# Tuning a nanobody against glycine cleavage system H protein

The starting design is a 121-residue nanobody that meets its target, the glycine cleavage system H protein from Nannocystis, through all three CDR loops. Structures and binding outcomes here all come from computation, not measurement.

Target: MPPVHARRYARNHVWAELDGDSVLVGISARALDQLGEITDFVLRVQPGDELALGQCFAVLESAKAEIELFTPLSGAVVRVHEGLDLAPSTINDDCYGEGWMIAVRPPDLSEFTTLLDAEAYSELLKTAASCV

Starting nanobody: QVQLQESGGGLVQAGGSLRLSCAASGRTSSSNIMGWYRQAPGKERELVATIGSRGRANYADSVRGRFTIARDNAKNTVYLQMNSLNPEDTAVYYCNARRFDLWLLKRFEYWGQGTQVTVSS

In silico complex, binder last:
């Protein structure tokens, strides 16, 4: 059995993945299935900013929708994905890899550990689909 | 819920101009994509123009250069300025608004009742 990624998910379909002492953040494949091809990516934060839990960090645009993305955890922004706005379809091509958006250094991992693991997120997706 | 009210339709001579307005009310958001579609008798509804909350506009090829879409976020209103009208522009014009709820993974789409535009030769 291949190892399960140490990626966790918020209920608004933003993912978080540990990367050393920081956490990478992006949007899930399931959300992208509903949004389609991303045509514009606008950051609302820059390195050095302090994020509150649930603060907007970016906007995504597609032909089908415009959405705001909200951070699943608080902390300092330590990196942003420079140049992603020049090739936003990278988010569709590799949402869990090259589609990462920001890196946040949280004060501790308490908020991260409250996020859904892959199994819990899969269960969430089953419930959301049945509500359709 | 979002309610859309169109106005500005009517009868105009070829070469003339009309300005359509669509006022949105209810639970509106700056994240909505708004736009105009049209449907001529016996044809499928087709896209005319869209505009995002940040002002990015897209146009169907058949209207590019003649029509201009604009948005007033303070009034929750979108406008379609239609210049150099020809009889092929005759149709019912529908206002459209789209909102995507990321929590529900669900797109919400709203339509106006339509306003008739008739271009006489």
């Amino acid at each position: 059995m291949p190892p399960v990624h140490a990626r966790r998910y918020a209920r608004n379909h933003v993912w978080a993945e540990l990367d050393g002492d920081s956490v990478l953040v992006g949007i899930s494949a399931r959300a992208l299935d509903q949004l389609g091809e991303i045509t514009d990516f606008v950051l609302r934060v820059q390195p050095g900013d302090e994020l509150a839990l649930g603060q907007c960090f970016a906007v995504l645009e597609s032909a089908k929708a415009e959405i705001e993305l909200f951070t699943p955890l608080s902390g300092a922004v330590v990196r942003v994905h420079e140049g992603l706005d020049l090739a936003p379809s990278t988010i569709n091509d590799d949402c869990y890899g090259e589609g990462w958006m920001i890196a946040v250094r949280p004060p501790d991992l308490s908020e991260f550990t409250t996020l859904l693991d892959a199994e819990a997120y899969s269960e969430l997706l089953k419930t959301a689909a049945s509500c359709v | 819920q979002v309610q859309l009210q169109e106005s500005g339709g009517g009868l105009v001579q070829a070469g003339g101009s009309l300005r359509l307005s669509c006022a949105a009310s209810g639970r509106t958001s700056s994240s909505n994509i708004m736009g105009w579609y049209r449907q001529a008798p016996g044809k499928e509804r087709e896209l005319v123009a869209t505009i995002g909350s940040r002002g990015r506009a897209n146009y169907a090829d058949s209207v590019r250069g003649r029509f201009t879409i604009a948005r007033d976020n303070a009034k929750n209103t979108v406008y379609l300025q239609m210049n150099s009208l020809n009889p092929e522009d005759t149709a019912v014009y529908y206002c459209n608004a789209r909102r995507f709820d990321l929590w529900l993974l669900k797109r919400f789409e709203y339509w106006g009742q339509g306003t008739q535009v008739t271009v006489s030769s």

Numbering runs sequentially along each chain, without an antibody numbering scheme.

The nanobody's CDR1 and CDR2 face acidic strands of the target. S31 and I33 rest on target E66, S53 hydrogen-bonds to it, and R54 and R56 form salt bridges with target D40, with R54 also reaching E61. CDR3 is greasier: F100, L102, W103 and L105 spread from the target's R11–H13 stretch across I67 to the helix carrying R30, A31, Q34 and L35.

Each trial mutates the working design, meaning the best so far, and is compared with it. Mutations always belong to the nanobody.

## Trial 1: N32S and R56G

N32 in CDR1 only grazes target E66, while R56 in CDR2 pairs with target D40. The calculation disfavors the mutations, and they are dropped. No reliable binding pose emerges, so there are no new contacts to read. Glycine cannot form the salt bridge and makes a loop more flexible, either of which could contribute.

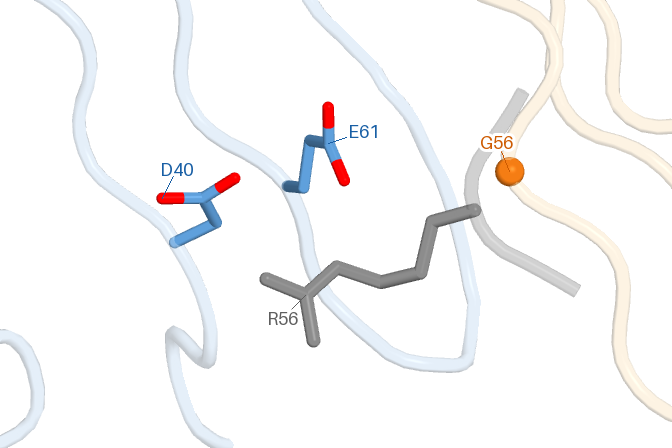
R56G beside target D40 and E61, with the old side chain in gray, the new in orange and target residues in blue. Here and below, any dashes link polar atoms that lie close in one sampled model; the text goes by what most predictions agree on, which may be fewer bonds.

## Trial 2: I33L and L102Y

I33 lies against target A65 and E66, and L102 against target N12, H13 and I67. This pair is computed to be unfavorable, so the starting design stays. The model again finds no convincing placement. Both mutations reshape packing side chains, and either might spoil the fit.

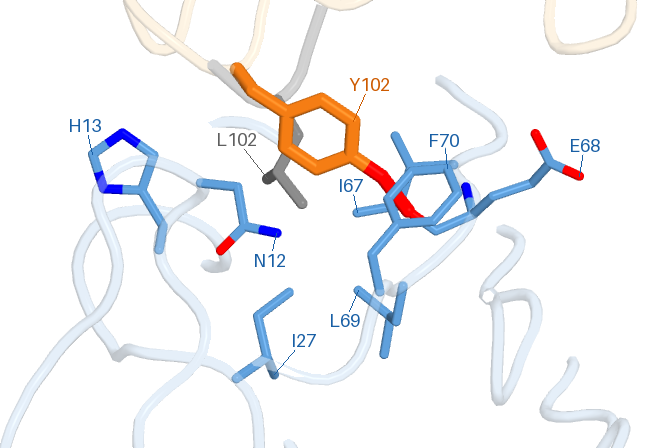
L102Y with target N12, H13, I27 and I67 through F70.

## Trial 3: S31N and G52S

S31 rests on target E66, which G52 in CDR2 hardly reaches. The calculation favors the result, and it becomes the working design.

N31 keeps the E66 contact and extends to target E68, forming a hydrogen bond. S52 gains a hydrogen bond to target E61, while I33 slips off E66. Small hydrogen-bond donors suit exposed carboxylates, which plausibly explains the gain, though the credit cannot be divided between them.

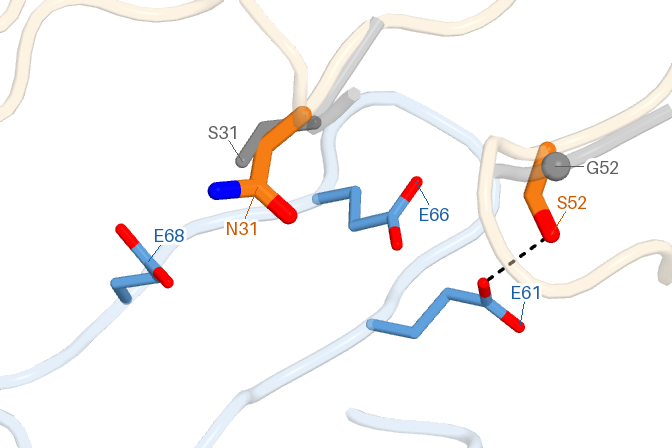
S31N and G52S near target E61, E66 and E68.

## Trial 4: N31S and F100Y

N31 touches target E66 and bonds to E68. F100 nestles among target Q34, L35, A65 and I67. The variant is disfavored by the calculation and set aside.

Back as serine, position 31 barely reaches either glutamate. Y100 retains the phenylalanine's neighbors and adds a hydrogen bond to the backbone of target A31. That bond may not repay the loss at E68, or the hydroxyl may be costly to bury.

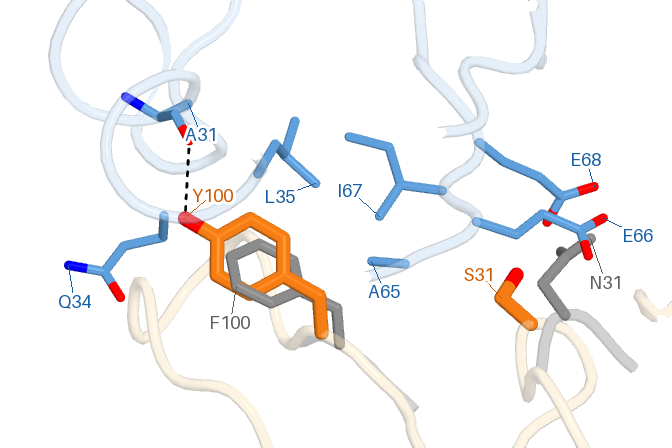
F100Y and N31S with target A31, Q34, L35 and A65 through E68.

## Trial 5: M34L and W103P

M34 in CDR1 has no lasting target contact, and W103 in CDR3 leans on target R11 and N12. The calculation is essentially indifferent, so the working design stands.

L34 also stays out of the interface. P103 gives up R11, keeps N12 and makes a backbone hydrogen bond to target H13. Nearby, L102 packs against H13 and L105 gains target Q34, but S52 loses its bond to E61. These gains and losses may cancel.

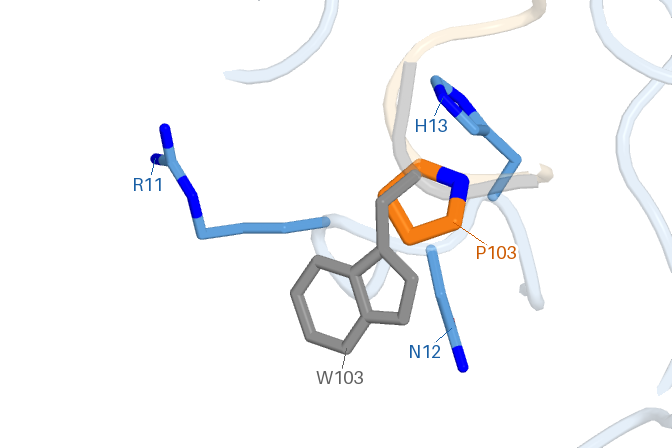
W103P next to target R11, N12 and H13.

## Trial 6: S52N and R56K

S52 hydrogen-bonds to target E61, and in the working design R56 lies against that same glutamate. The computed outcome is about even, and neither mutation is kept.

N52 preserves the hydrogen bond, K56 forms a salt bridge with target D40, and N31 loses touch with E66. Retaining a polar donor and a positive charge seems sufficient on this acidic surface.

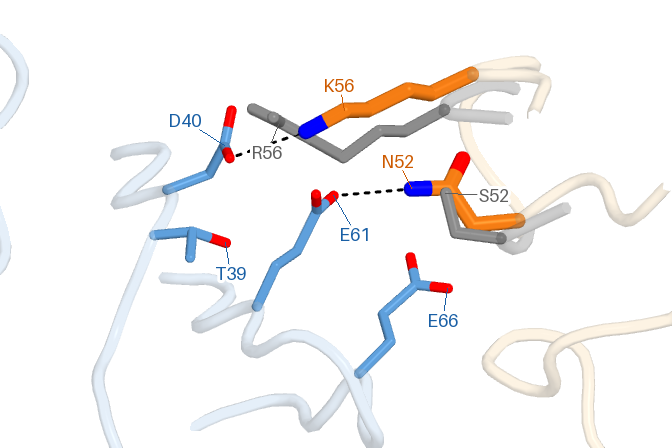
R56K and S52N with target T39, D40, E61 and E66.

## Trial 7: R98A and W103P

R98, at the base of CDR3, just brushes target A63, while W103 covers target R11 and N12. Together the mutations are computed to be favorable, and both enter the working design.

A98 makes no steady contact. P103 again touches N12 and bonds through its backbone to target H13. L105 picks up target Q34, and R107 hydrogen-bonds to the backbone of target K64.

Proline may steady the loop, and removing R98 may ease crowding or repulsion near K64. Since W103P made no net difference alongside M34L, its partner mutation appears to matter.

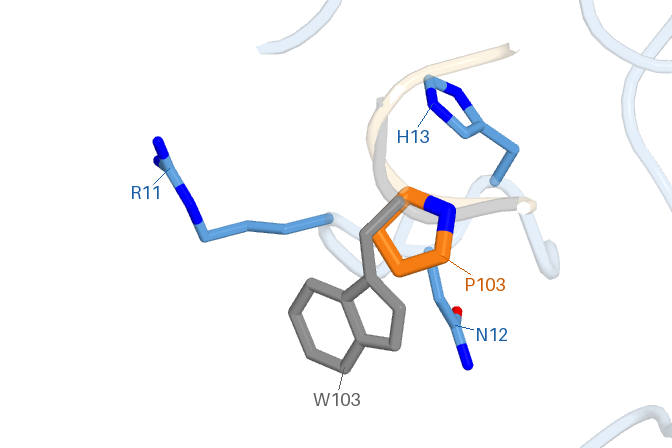
W103P and target residues R11, N12 and H13.

## Trial 8: N31Q and L105Y

N31 bonds to target E68, and L105 sits against target H13, R30, A31 and Q34. The calculation strongly disfavors this variant, which is discarded.

Q31 preserves the E68 bond. Y105 hydrogen-bonds to target R30, including its backbone, but cedes A31 to L102. Meanwhile F100 loses target A65, and P103 loses its bond to H13. The larger ring probably unsettles CDR3, although the longer glutamine could carry a cost too.

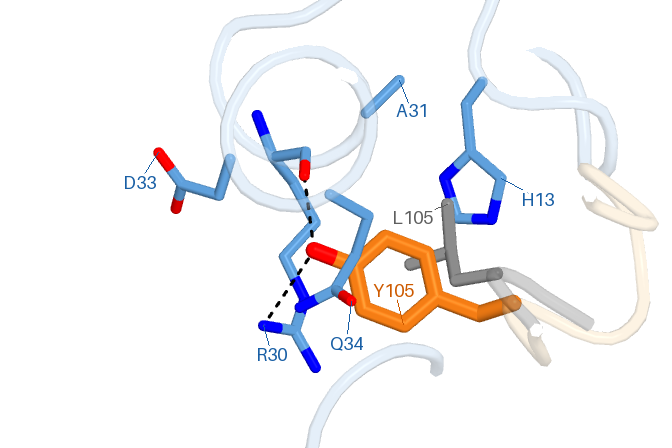
L105Y beside target H13, R30, A31, D33 and Q34.

## Trial 9: T28D and K106I

Neither T28 in CDR1 nor K106 in CDR3 holds a steady target contact. The pair is computed to be unfavorable and is left behind.

D28 remains unengaged, I106 skims target V132, and R54 moves away from the like-charged target R44. These contacts do not explain the decline. One possibility is that both mutations make the nanobody more negative against an acidic partner.

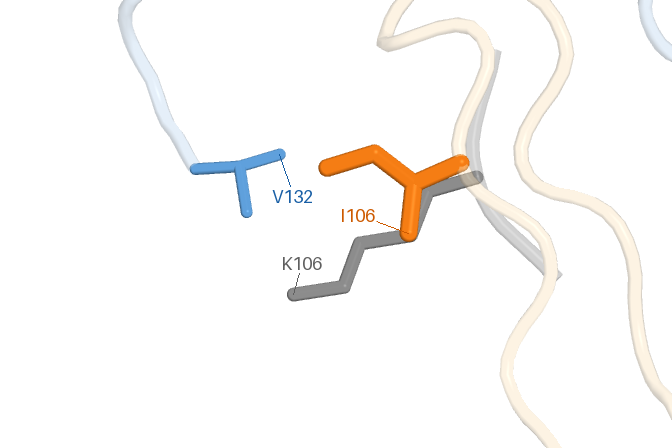
K106I near target V132.

## Trial 10: N31G and S52L

N31 and S52 hydrogen-bond to target E68 and E61, respectively. Replacing them is disfavored by the calculation, so both stay.

G31 retains only a glancing contact with target E66. L52 presses on E61 and E66 but offers them no donor. The likely cost is losing these hydrogen bonds while placing a hydrocarbon against charged groups.

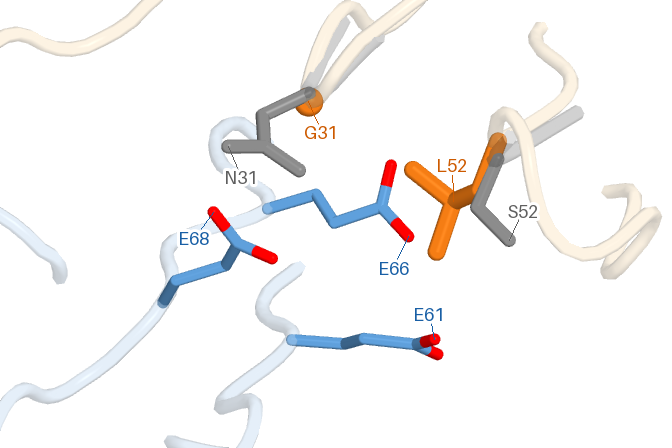
S52L and N31G with target E61, E66 and E68.

## Trial 11: S30K and R107L

S30 in CDR1 has no persistent partner, while R107 bonds to the backbone of target K64. This combination is favored by the calculation and carried forward.

K30 makes no steady contact either. L107 packs against K64, which now also forms a hydrogen bond with the nanobody's framework residue Y37 and a salt bridge with its E109. Exchanging a positive neighbor for leucine plausibly lets the target lysine settle among these partners. K30 might also help through long-range attraction.

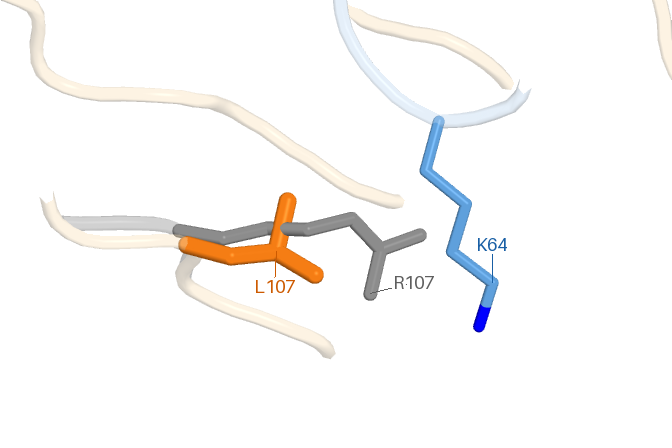
R107L against target K64.

## Trial 12: N31F and R54P

N31 engages target E66 and E68. R54 forms salt bridges with target D40 and E61 and lies on V42, close to R44. The mutations are computed to be highly unfavorable and are not adopted.

No dependable pose is found. Both mutations strip polar partners from the acidic surface, and proline may also distort CDR2.

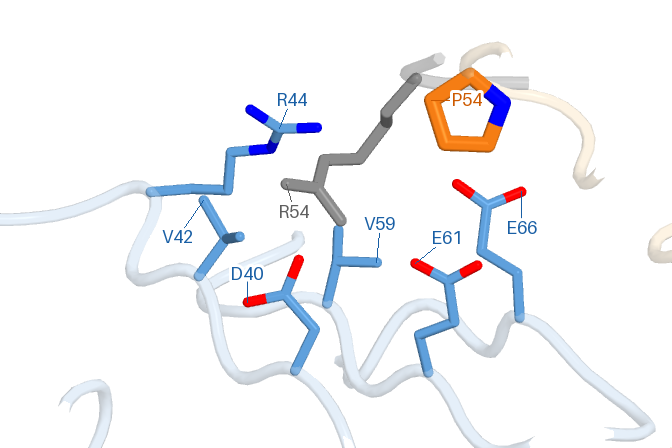
R54P with target D40, V42, R44, V59, E61 and E66.

## Trial 13: S53R and K106L

S53 holds target E66 through both backbone and side chain, whereas K106 has no regular contact. The calculation disfavors the change, leaving the working design intact.

R53 keeps only the backbone bond, and L106 finds no partner. S52 and R54 now bond to E66, but N31 loses target E68 and L105 loses Q34. Arginine complements the surface's charge, yet its bulk may rearrange a network that serine fits better.

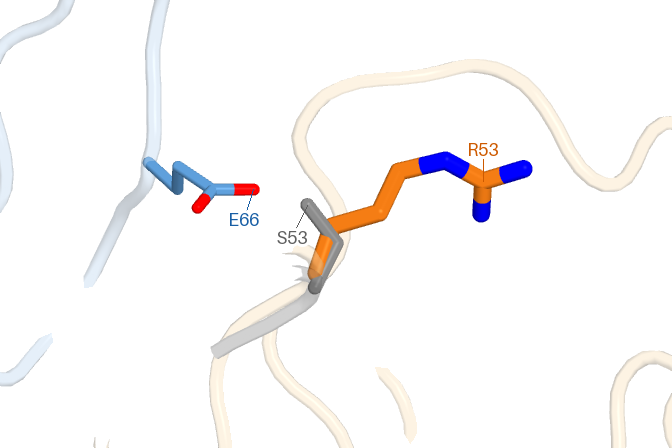
S53R beside target E66.

## Trial 14: F100W and K106Y

F100 occupies the patch formed by target Q34, L35, A65 and I67, and K106 remains unengaged. This variant is heavily disfavored by the calculation and goes no further.

W100 touches the same residues, and Y106 grazes target V132. However, target K64 loses its contacts with I33, Y37 and E109. Tryptophan's bulk next to A65 may displace the adjoining lysine, though Y106 could share the blame.

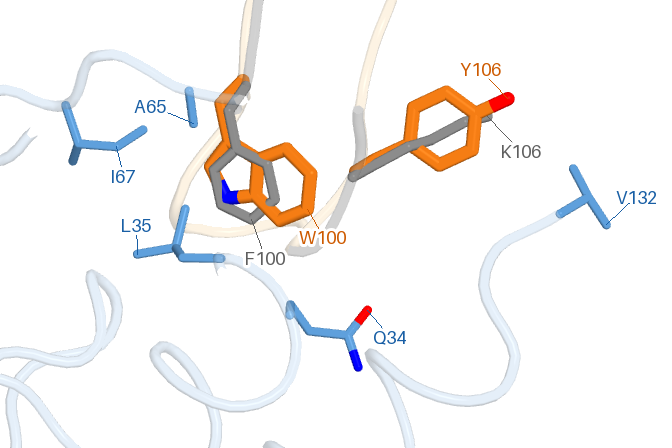
F100W and K106Y with target Q34, L35, A65, I67 and V132.

## Trial 15: F100M and L102I

F100 and L102 both pack on target I67, with F100 extending to Q34, L35 and A65. L102 also covers target N12 and H13, bonding to H13 through its backbone. The pair is computed to be unfavorable, and the original residues remain.

M100 keeps the same neighbors. I102 retains the backbone bond but stops packing on H13, while P103 loses N12 and Y37 loses K64. Shape appears to matter here as well as hydrophobicity.

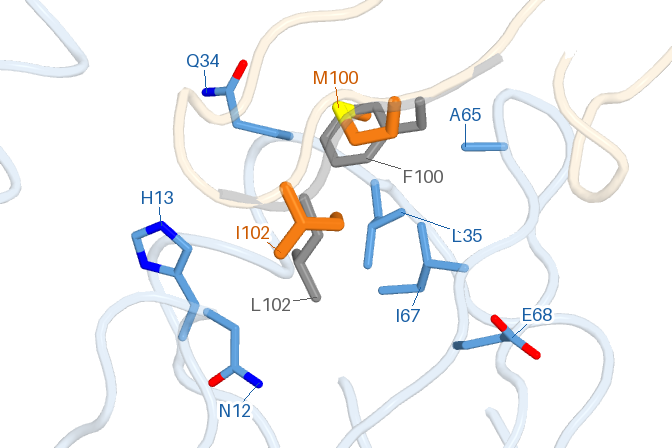
L102I and F100M with target N12, H13, Q34, L35, A65, I67 and E68.

## Trial 16: N32R and L102Y

N32 lightly touches target E66, and L102 fits against target N12, H13 and I67. The calculation disfavors this pair by a wide margin, so it is dropped.

R32 gets no firmer hold on E66. Y102 adds a hydrogen bond to the N12 backbone but loses the H13 packing, and P103 comes off N12. Tyrosine may be too large here, consistent with trial 2, though it is never tested alone.

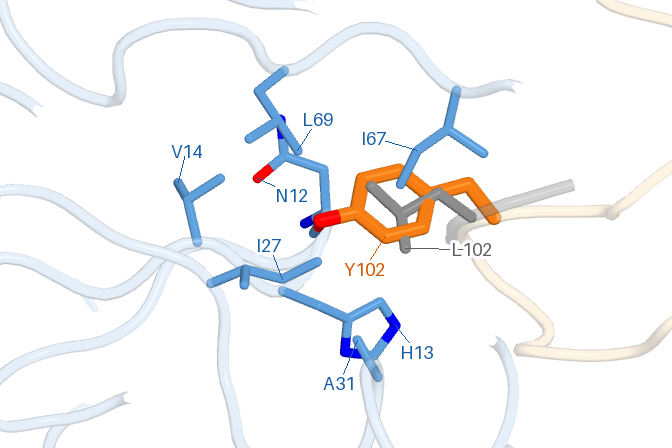
L102Y among target N12, H13, V14, I27, A31, I67 and L69.

## Trial 17: S52M and L102I

S52 bonds to target E61, while L102 contacts target N12, H13 and I67. The result is computed to be far less favorable, and the working design is retained.

M52 lies on E61 and E66 without the hydrogen bond. I102 again loses its H13 packing, P103 loses N12, and N31 leaves E66. New salt bridges from R54 to E66 and R56 to E61 apparently cannot compensate. Each mutation repeats a likely weakness seen earlier: hydrocarbon at 52, and altered shape at 102.

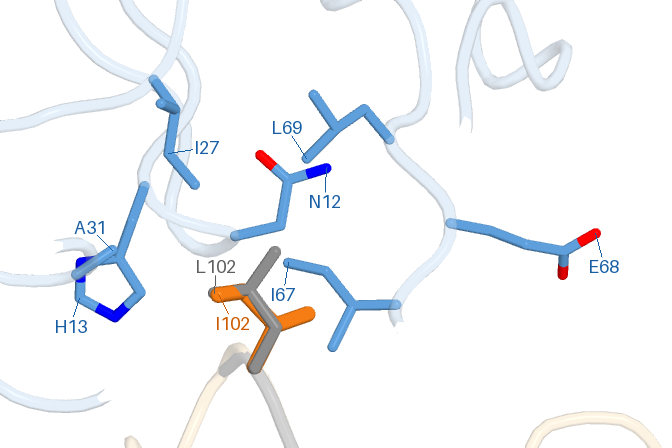
L102I with target N12, H13, I27, A31 and I67 through L69.

## The final design

The best design comes from trial 11 and carries S30K, S31N, G52S, R98A, W103P and R107L. The calculation strongly favors it over the start, with moderate confidence in the predicted interface.

Final nanobody: QVQLQESGGGLVQAGGSLRLSCAASGRTSKNNIMGWYRQAPGKERELVATISSRGRANYADSVRGRFTIARDNAKNTVYLQMNSLNPEDTAVYYCNAARFDLPLLKLFEYWGQGTQVTVSS

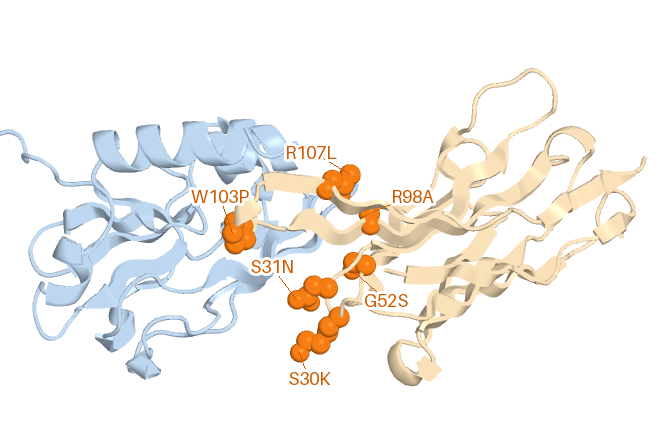
The final complex, with the target in pale blue, the nanobody in pale orange and side chains differing from the start as orange spheres.

## What this target wants

Because mutations came in pairs, preferences at single positions are inferences. Along the target's acidic strands, the predictions favor compact donors: asparagine at nanobody position 31 for E68, serine or perhaps asparagine at 52 for E61, and serine at 53 for E66. Positive side chains at 54 and 56 complement target D40 and E61.

Between target H13, I67 and the helix, they favor closely fitted hydrophobic residues: F100, L102 and L105, with P103 in the loop and A98 at its base. Target K64 appears best served by nonpolar packing from I33 and L107, with Y37 and E109 meeting its charged tip.

The predictions argue against hydrophobic residues at 31 or 52, a bulky residue at 53, removing the charges at 54 or 56, and enlarging or reshaping the side chains at 100, 102 and 105, even for an extra hydrogen bond. K106 is also worth keeping despite its lack of contacts, since every variant that replaces it is computed to be less favorable.